Side-chain replacements in a nanobody directed at ribosomal protein uS9

The target is uS9, a protein of the small ribosomal subunit of Aliarcobacter butzleri.

Target sequence: MAKVYATGRRKTSIAKVWLESGNGQLTINGQTLDAWLGGHESIKKRVMQPLNVAKQETSVNIIVKTLGGGYSAQADAARHGISRALVAFDEQFRTILKPYGLLTRDSRSVERKKFGKKKARKSSQFSKR

Starting nanobody, numbered sequentially like the target: QVQLVESGGGLVQPGGSLRLSCAASGFEEAGLPLIYQGWFRQAPGQGLEAVAAISKSGRYIYYADSVKGRFTISRDNSKNTLYLQMNSLRAEDTAVYYCAASTRIGDYSAGSFEYWGQGTLVTVSS

Computed backbone of the complex, before any changes:
Amino acid sequence: MAKVYATGRRKTSIAKVWLESGNGQLTINGQTLDAWLGGHESIKKRVMQPLNVAKQETSVNIIVKTLGGGYSAQADAARHGISRALVAFDEQFRTILKPYGLLTRDSRSVERKKFGKKKARKSSQFSKR
Amino acid sequence: QVQLVESGGGLVQPGGSLRLSCAASGFEEAGLPLIYQGWFRQAPGQGLEAVAAISKSGRYIYYADSVKGRFTISRDNSKNTLYLQMNSLRAEDTAVYYCAASTRIGDYSAGSFEYWGQGTLVTVSS
């Protein structure tokens, strides 16, 4: 049975993703997706998006372990990692997932939306912490 | 429309060889990823048996224990054609052989395959 591994990233969050054939089970940090999310349906949709786009919701089992960052960044890292795991399983998924932007991490979108008019964000994040 | 068309069956003596082919069409036109293809066989009065399977990339390959070392599964991706090279054939290899395909990640059981050819008969007899 094939099992693939990939990572995903968003800001300081990293998601480690293990994917194999299965029946649609997905866990993050040992919890079901519903338990991990506490009812935030929009965040659930983001994590599931690559599986929905690829139509593999009920054909794989996925284990995700996230590190760092906040809840929303962890969900985006998981989405990115699941997308990369699907492509690692079979390159044909790249053509399916790429038009939805699922194979790029989201840091550049945030950077470009920094609203050049506004402030600087002074809040530089590499200053120490 | 998705189609799988087998060919290459026939009568062969024990110890002989045959190569089966399965031409796949319609997957790209339907927007469907071809994830796995496989060969299954059914002898008269018997259930369906998985023989071999391969992912389209060729990275993941399965063989039934009864055929390991004698049969080789492969694909020619430029022709979108699946092959089964069958060597050292025995009478118990006599069966109708079916090509099958899946668009989903799954195991190699028959239930994981969504598309099926009509079958080609292989008879191993002296």

The target site combines helical residues, including F89, Q92, F93 and I96, with strand residues S21 and V60 and loop residues such as Q56 and D90. All three binding loops of the nanobody (CDR1 to CDR3) reach it. The structures are computer models, and all binding effects are predicted from them rather than measured. Each design alters the binder and is compared with the template, the best design so far.

(1) The replacements are P to Y at position 33 (CDR1) and K to Y at position 56 (CDR2). The proline rests against target Q92 and I96, while the lysine grazes target D90 and Q92. In this variant, the binder's predicted hold is stronger, and it becomes the template. Y33 lies against target A54, K55 and I96. Y56 meets target Q92 and makes a backbone hydrogen bond to D90, and binder G31 and S57 gain hydrogen bonds to target K55 and D90, respectively. The rings may cover the surface more fully, but neither can be credited alone.

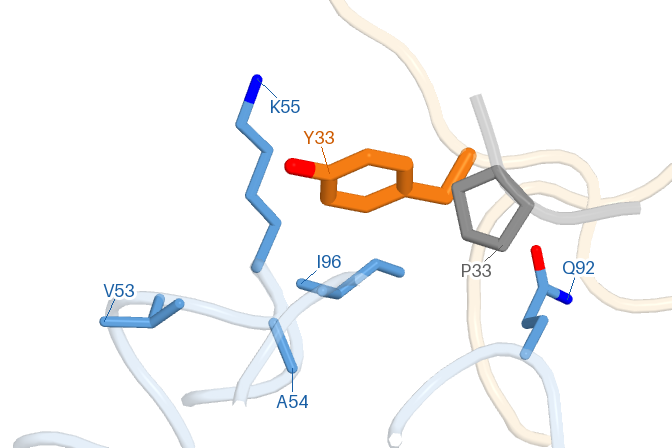
P to Y at position 33, with the old side chain gray, the new one orange, and target V53, A54, K55, Q92 and I96 blue. Throughout, dashed lines are the polar contacts of just the one model drawn; the description keeps to bonds found in a majority of the models.

(2) S to T at position 55 (CDR2) replaces a serine that only brushes target D90. The change is predicted to stabilize binding and is carried forward. T55 sits against target F89, and binder S57 gains hydrogen bonds to the target backbone at E91 and Q92. The added methyl group probably suits the aromatic ring and helps seat the loop.

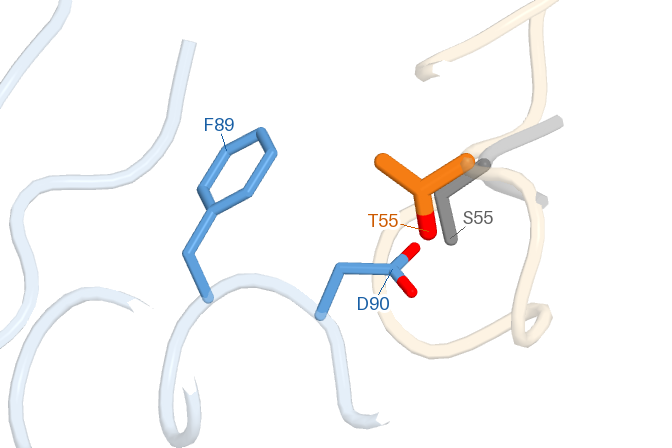
S to T at position 55, with target F89 and D90.

(3) This design combines L to I at position 34 (CDR1) with R to K at position 59 (CDR2). The leucine's backbone hydrogen-bonds to target Q92, and the arginine bonds to the backbone of target A88. Applied to the template, the pair is computed to be binding-neutral and is not kept. Both bonds persist, as suits conservative replacements. Binder R104 gains a bond to the target K55 backbone, while binder Y33 loses target A54 and K55.

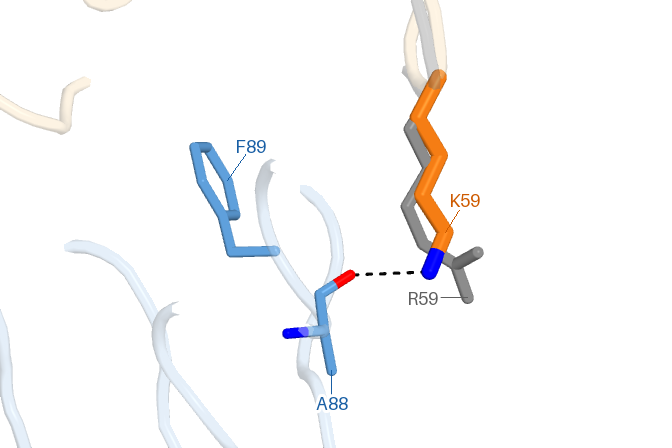
R to K at position 59, with target A88 and F89.

(4) R to K at position 59 is made alone, at the residue bonded to the target A88 backbone. Recognition of the target is expected to continue unaltered, and the template stands. Lysine keeps the bond, suggesting that either long, basic donor serves, although binder S57 loses its bonds to target E91 and Q92.

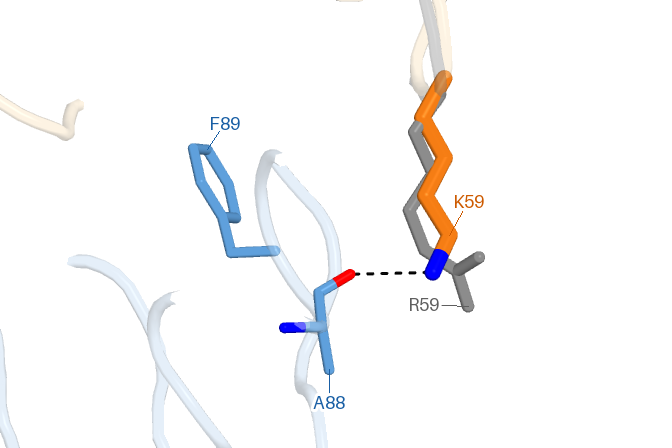
R to K at position 59, beside target A88 and F89.

(5) Y to R at position 33 removes the ring lying against target A54, K55 and I96. In this variant, the modelled hold is far weaker, so tyrosine stays. R33 touches target T95 and I96, and binder G31 loses its bond to target K55. A flexible, positive side chain probably fits poorly on a largely nonpolar patch beside a lysine.

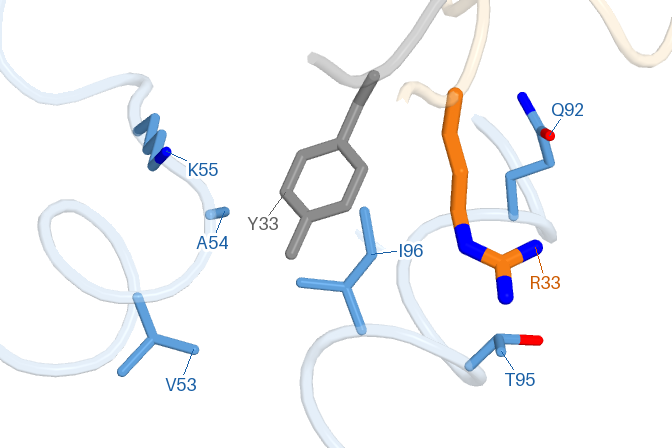
Y to R at position 33, with target A54, K55, T95 and I96.

(6) Y to L at position 60 (CDR2) accompanies R to N at position 104 (CDR3). The tyrosine contacts target A2 and F89; the arginine hydrogen-bonds to target T58 and leans on S59. The predicted verdict is neutral for binding, and neither is adopted. L60 has no lasting contact, and N104 retains only target S59. New interactions may compensate, including a salt bridge from binder E28 to target K128 and a hydrogen bond from binder T55 to target D90.

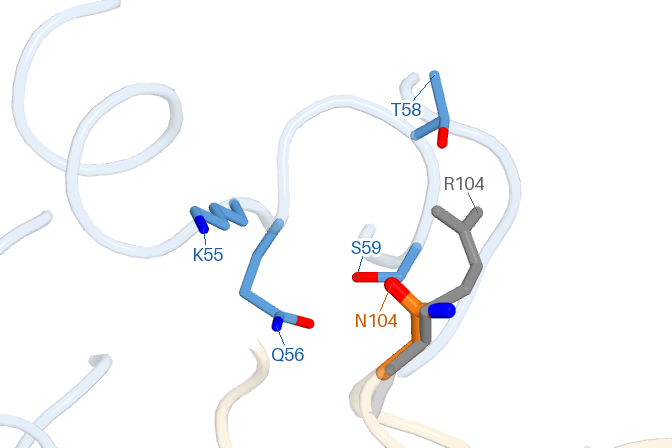
R to N at position 104, with target K55, Q56, T58 and S59.

(7) Y to P at position 33 is paired with Y to L at position 108 (CDR3). Y33 touches target A54, K55 and I96, and Y108 touches target M1. Applied to the template, the pair is predicted to disfavor binding strongly and is discarded. P33 meets target A54, F93 and I96, L108 makes no consistent contact, and binder G31 loses its bond to target K55. Losing the ring at 33 plausibly matters, given design 5, but position 108 may contribute.

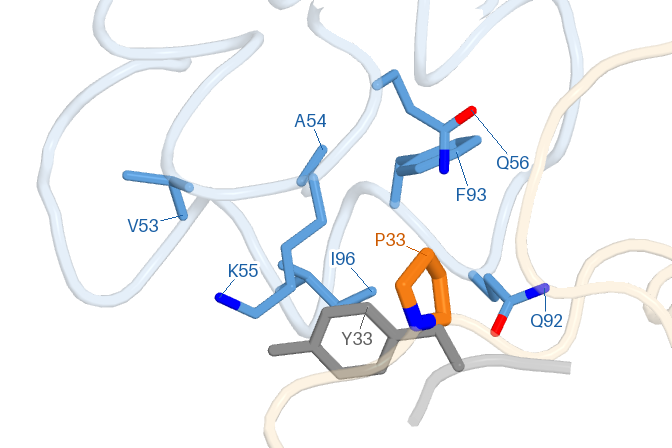
Y to P at position 33, with target A54, K55, F93 and I96.

(8) I to H at position 105 (CDR3) replaces a residue nestled among target S21, Q56, V60, F89 and F93, with its backbone hydrogen-bonded to Q56. With this replacement, recognition is expected to deteriorate sharply, and isoleucine is retained. The model finds no reliable binding arrangement. A rigid, polar ring probably fits this mostly hydrophobic pocket badly.

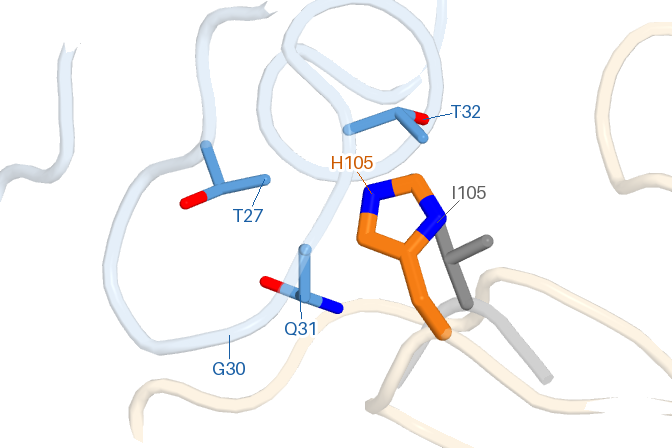
I to H at position 105, with the old binder laid onto the new pose and target T27, G30, Q31 and T32 drawn.

(9) I to D at position 105 substitutes a short acid for the isoleucine contacting target V60, F89 and F93. The variant's predicted hold is far weaker, and the template is unchanged. Its placement is too uncertain to assign contacts. Burying a carboxylate among nonpolar residues would likely strip away its water without supplying a partner for the charge.

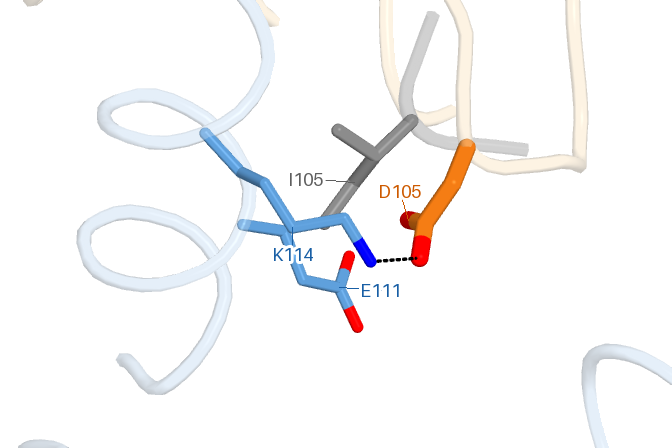
I to D at position 105, with the old binder overlaid on the new pose and target E111 and K114 drawn.

(10) Y to W at position 33 enlarges the ring that meets target A54, K55 and I96. The change is computed to destabilize binding and is not kept. W33 touches the same residues, but binder S57 and R104 lose hydrogen bonds to the target backbone. The extra bulk may shift the binder enough to disturb its other loops.

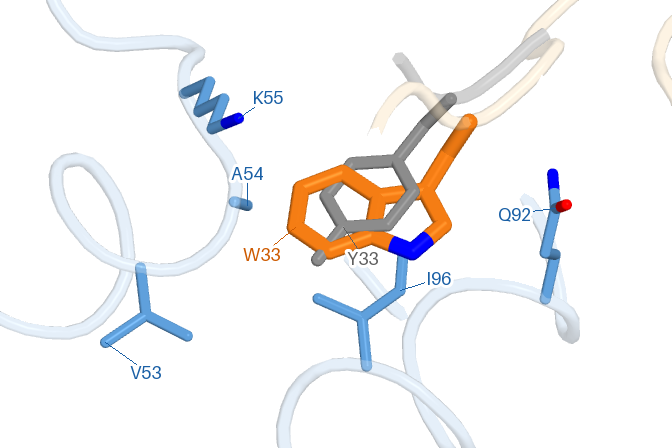
Y to W at position 33, with target V53, A54, K55, Q92 and I96.

(11) D to T at position 107 (CDR3) replaces an aspartate in marginal contact with target M1 and S21. Applied to the template, it slightly favors predicted binding and is carried forward. T107 only skims target S21, so the contacts do not explain the small gain.

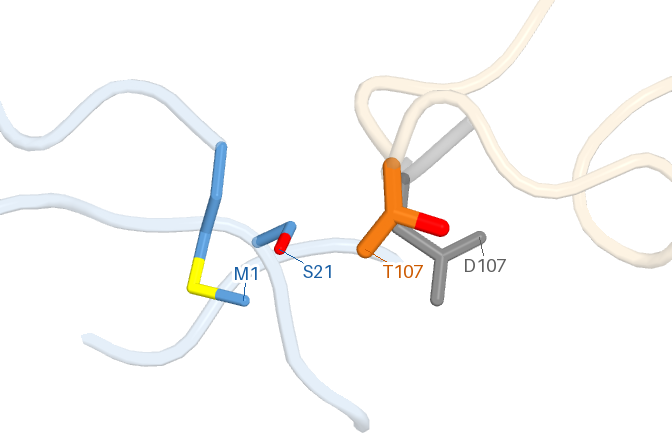
D to T at position 107, with target M1 and S21.

(12) I to D at position 105 is made on the updated template, where isoleucine still contacts target S21, Q56, V60, F89 and F93. Recognition is again expected to deteriorate severely, and the design is dropped. No dependable pose emerges, suggesting that removing the nearby acid at binder position 107 does not make aspartate acceptable in the pocket.

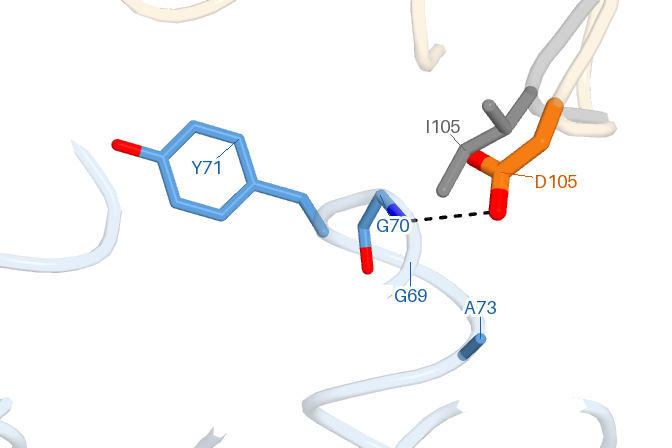
I to D at position 105, with the old binder superimposed on the new pose and target G69, G70, Y71 and A73 drawn.

(13) I to V at position 35 (CDR1) comes with Y to R at position 60. The isoleucine touches target F93, and the tyrosine touches target A2 and F89. In this variant, the modelled hold is about the same, and the template stands. V35 still reaches target F93, while R60 lies against target F89 and hydrogen-bonds to the backbone of A88 and F89. These bonds may offset the one that binder Y56 loses with target D90.

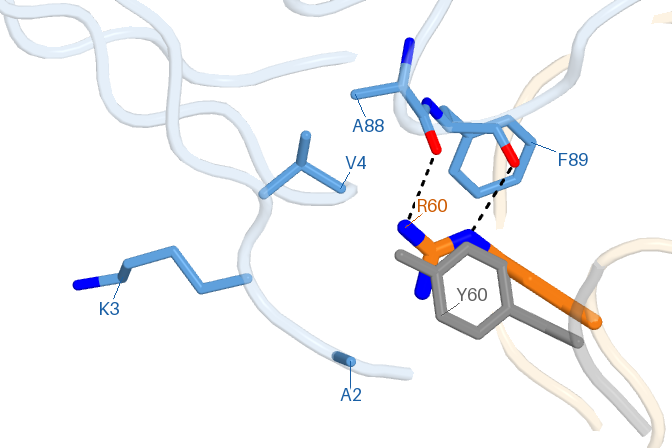
Y to R at position 60, with target A2, K3, V4, A88 and F89.

(14) I to M at position 105 places an unbranched side chain where isoleucine meets target S21, Q56, V60, F89 and F93. The computed verdict is neutral for binding, so isoleucine stays. M105 contacts target L19, V60 and F89 and preserves the backbone bond to Q56. A flexible hydrophobic residue apparently fills the pocket about as well.

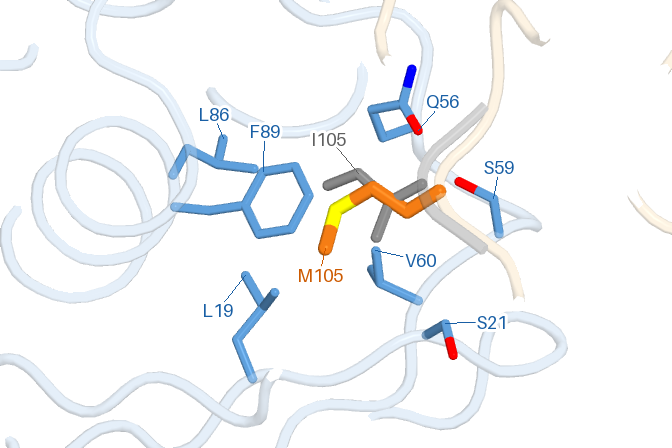
I to M at position 105, with target L19, S21, Q56, V60 and F89.

(15) Y to V at position 60 is combined with I to N at position 105. The tyrosine rests on target A2 and F89, and the isoleucine occupies the pocket by target V60, F89 and F93. Applied to the template, the pair is predicted to disfavor binding greatly and is set aside. The binder cannot be placed with confidence. The polar asparagine is the likelier cause, given earlier results at both positions, but it is not tested alone.

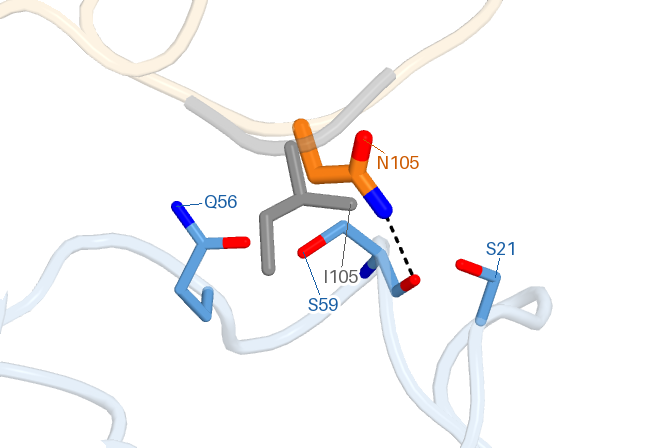
I to N at position 105, with the old binder laid onto the new pose and target S21, Q56 and S59 drawn.

The best overall is design 11, which carries P to Y at position 33, S to T at position 55, K to Y at position 56 and D to T at position 107. Its interface is modelled with confidence, and its predicted binding is far better than that of the starting nanobody.

Final sequence: QVQLVESGGGLVQPGGSLRLSCAASGFEEAGLYLIYQGWFRQAPGQGLEAVAAITYSGRYIYYADSVKGRFTISRDNSKNTLYLQMNSLRAEDTAVYYCAASTRIGTYSAGSFEYWGQGTLVTVSS

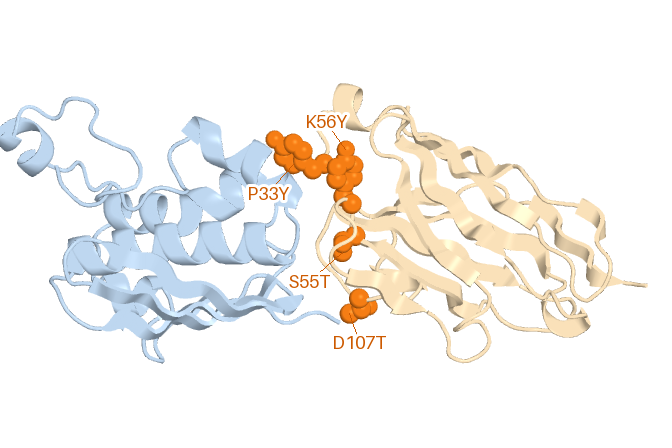
The final complex, with the target pale blue, the binder pale orange and side chains that differ from the start as orange spheres.

The predictions favor a hydrophobic residue at binder position 105, isoleucine or methionine, against target V60 and F89. At position 33 they favor tyrosine, spanning target A54, K55 and I96. In CDR2 they prefer threonine at 55 against target F89, in a loop whose Y56 and S57 hydrogen-bond to the target around D90. Threonine at 107 adds a slight advantage. Position 59 accepts arginine or lysine, and positions 34, 35, 60 and 104 tolerate certain replacements, although these are tested only in pairs. The predictions argue against polar or charged side chains at 105, and against arginine, tryptophan and probably proline at 33.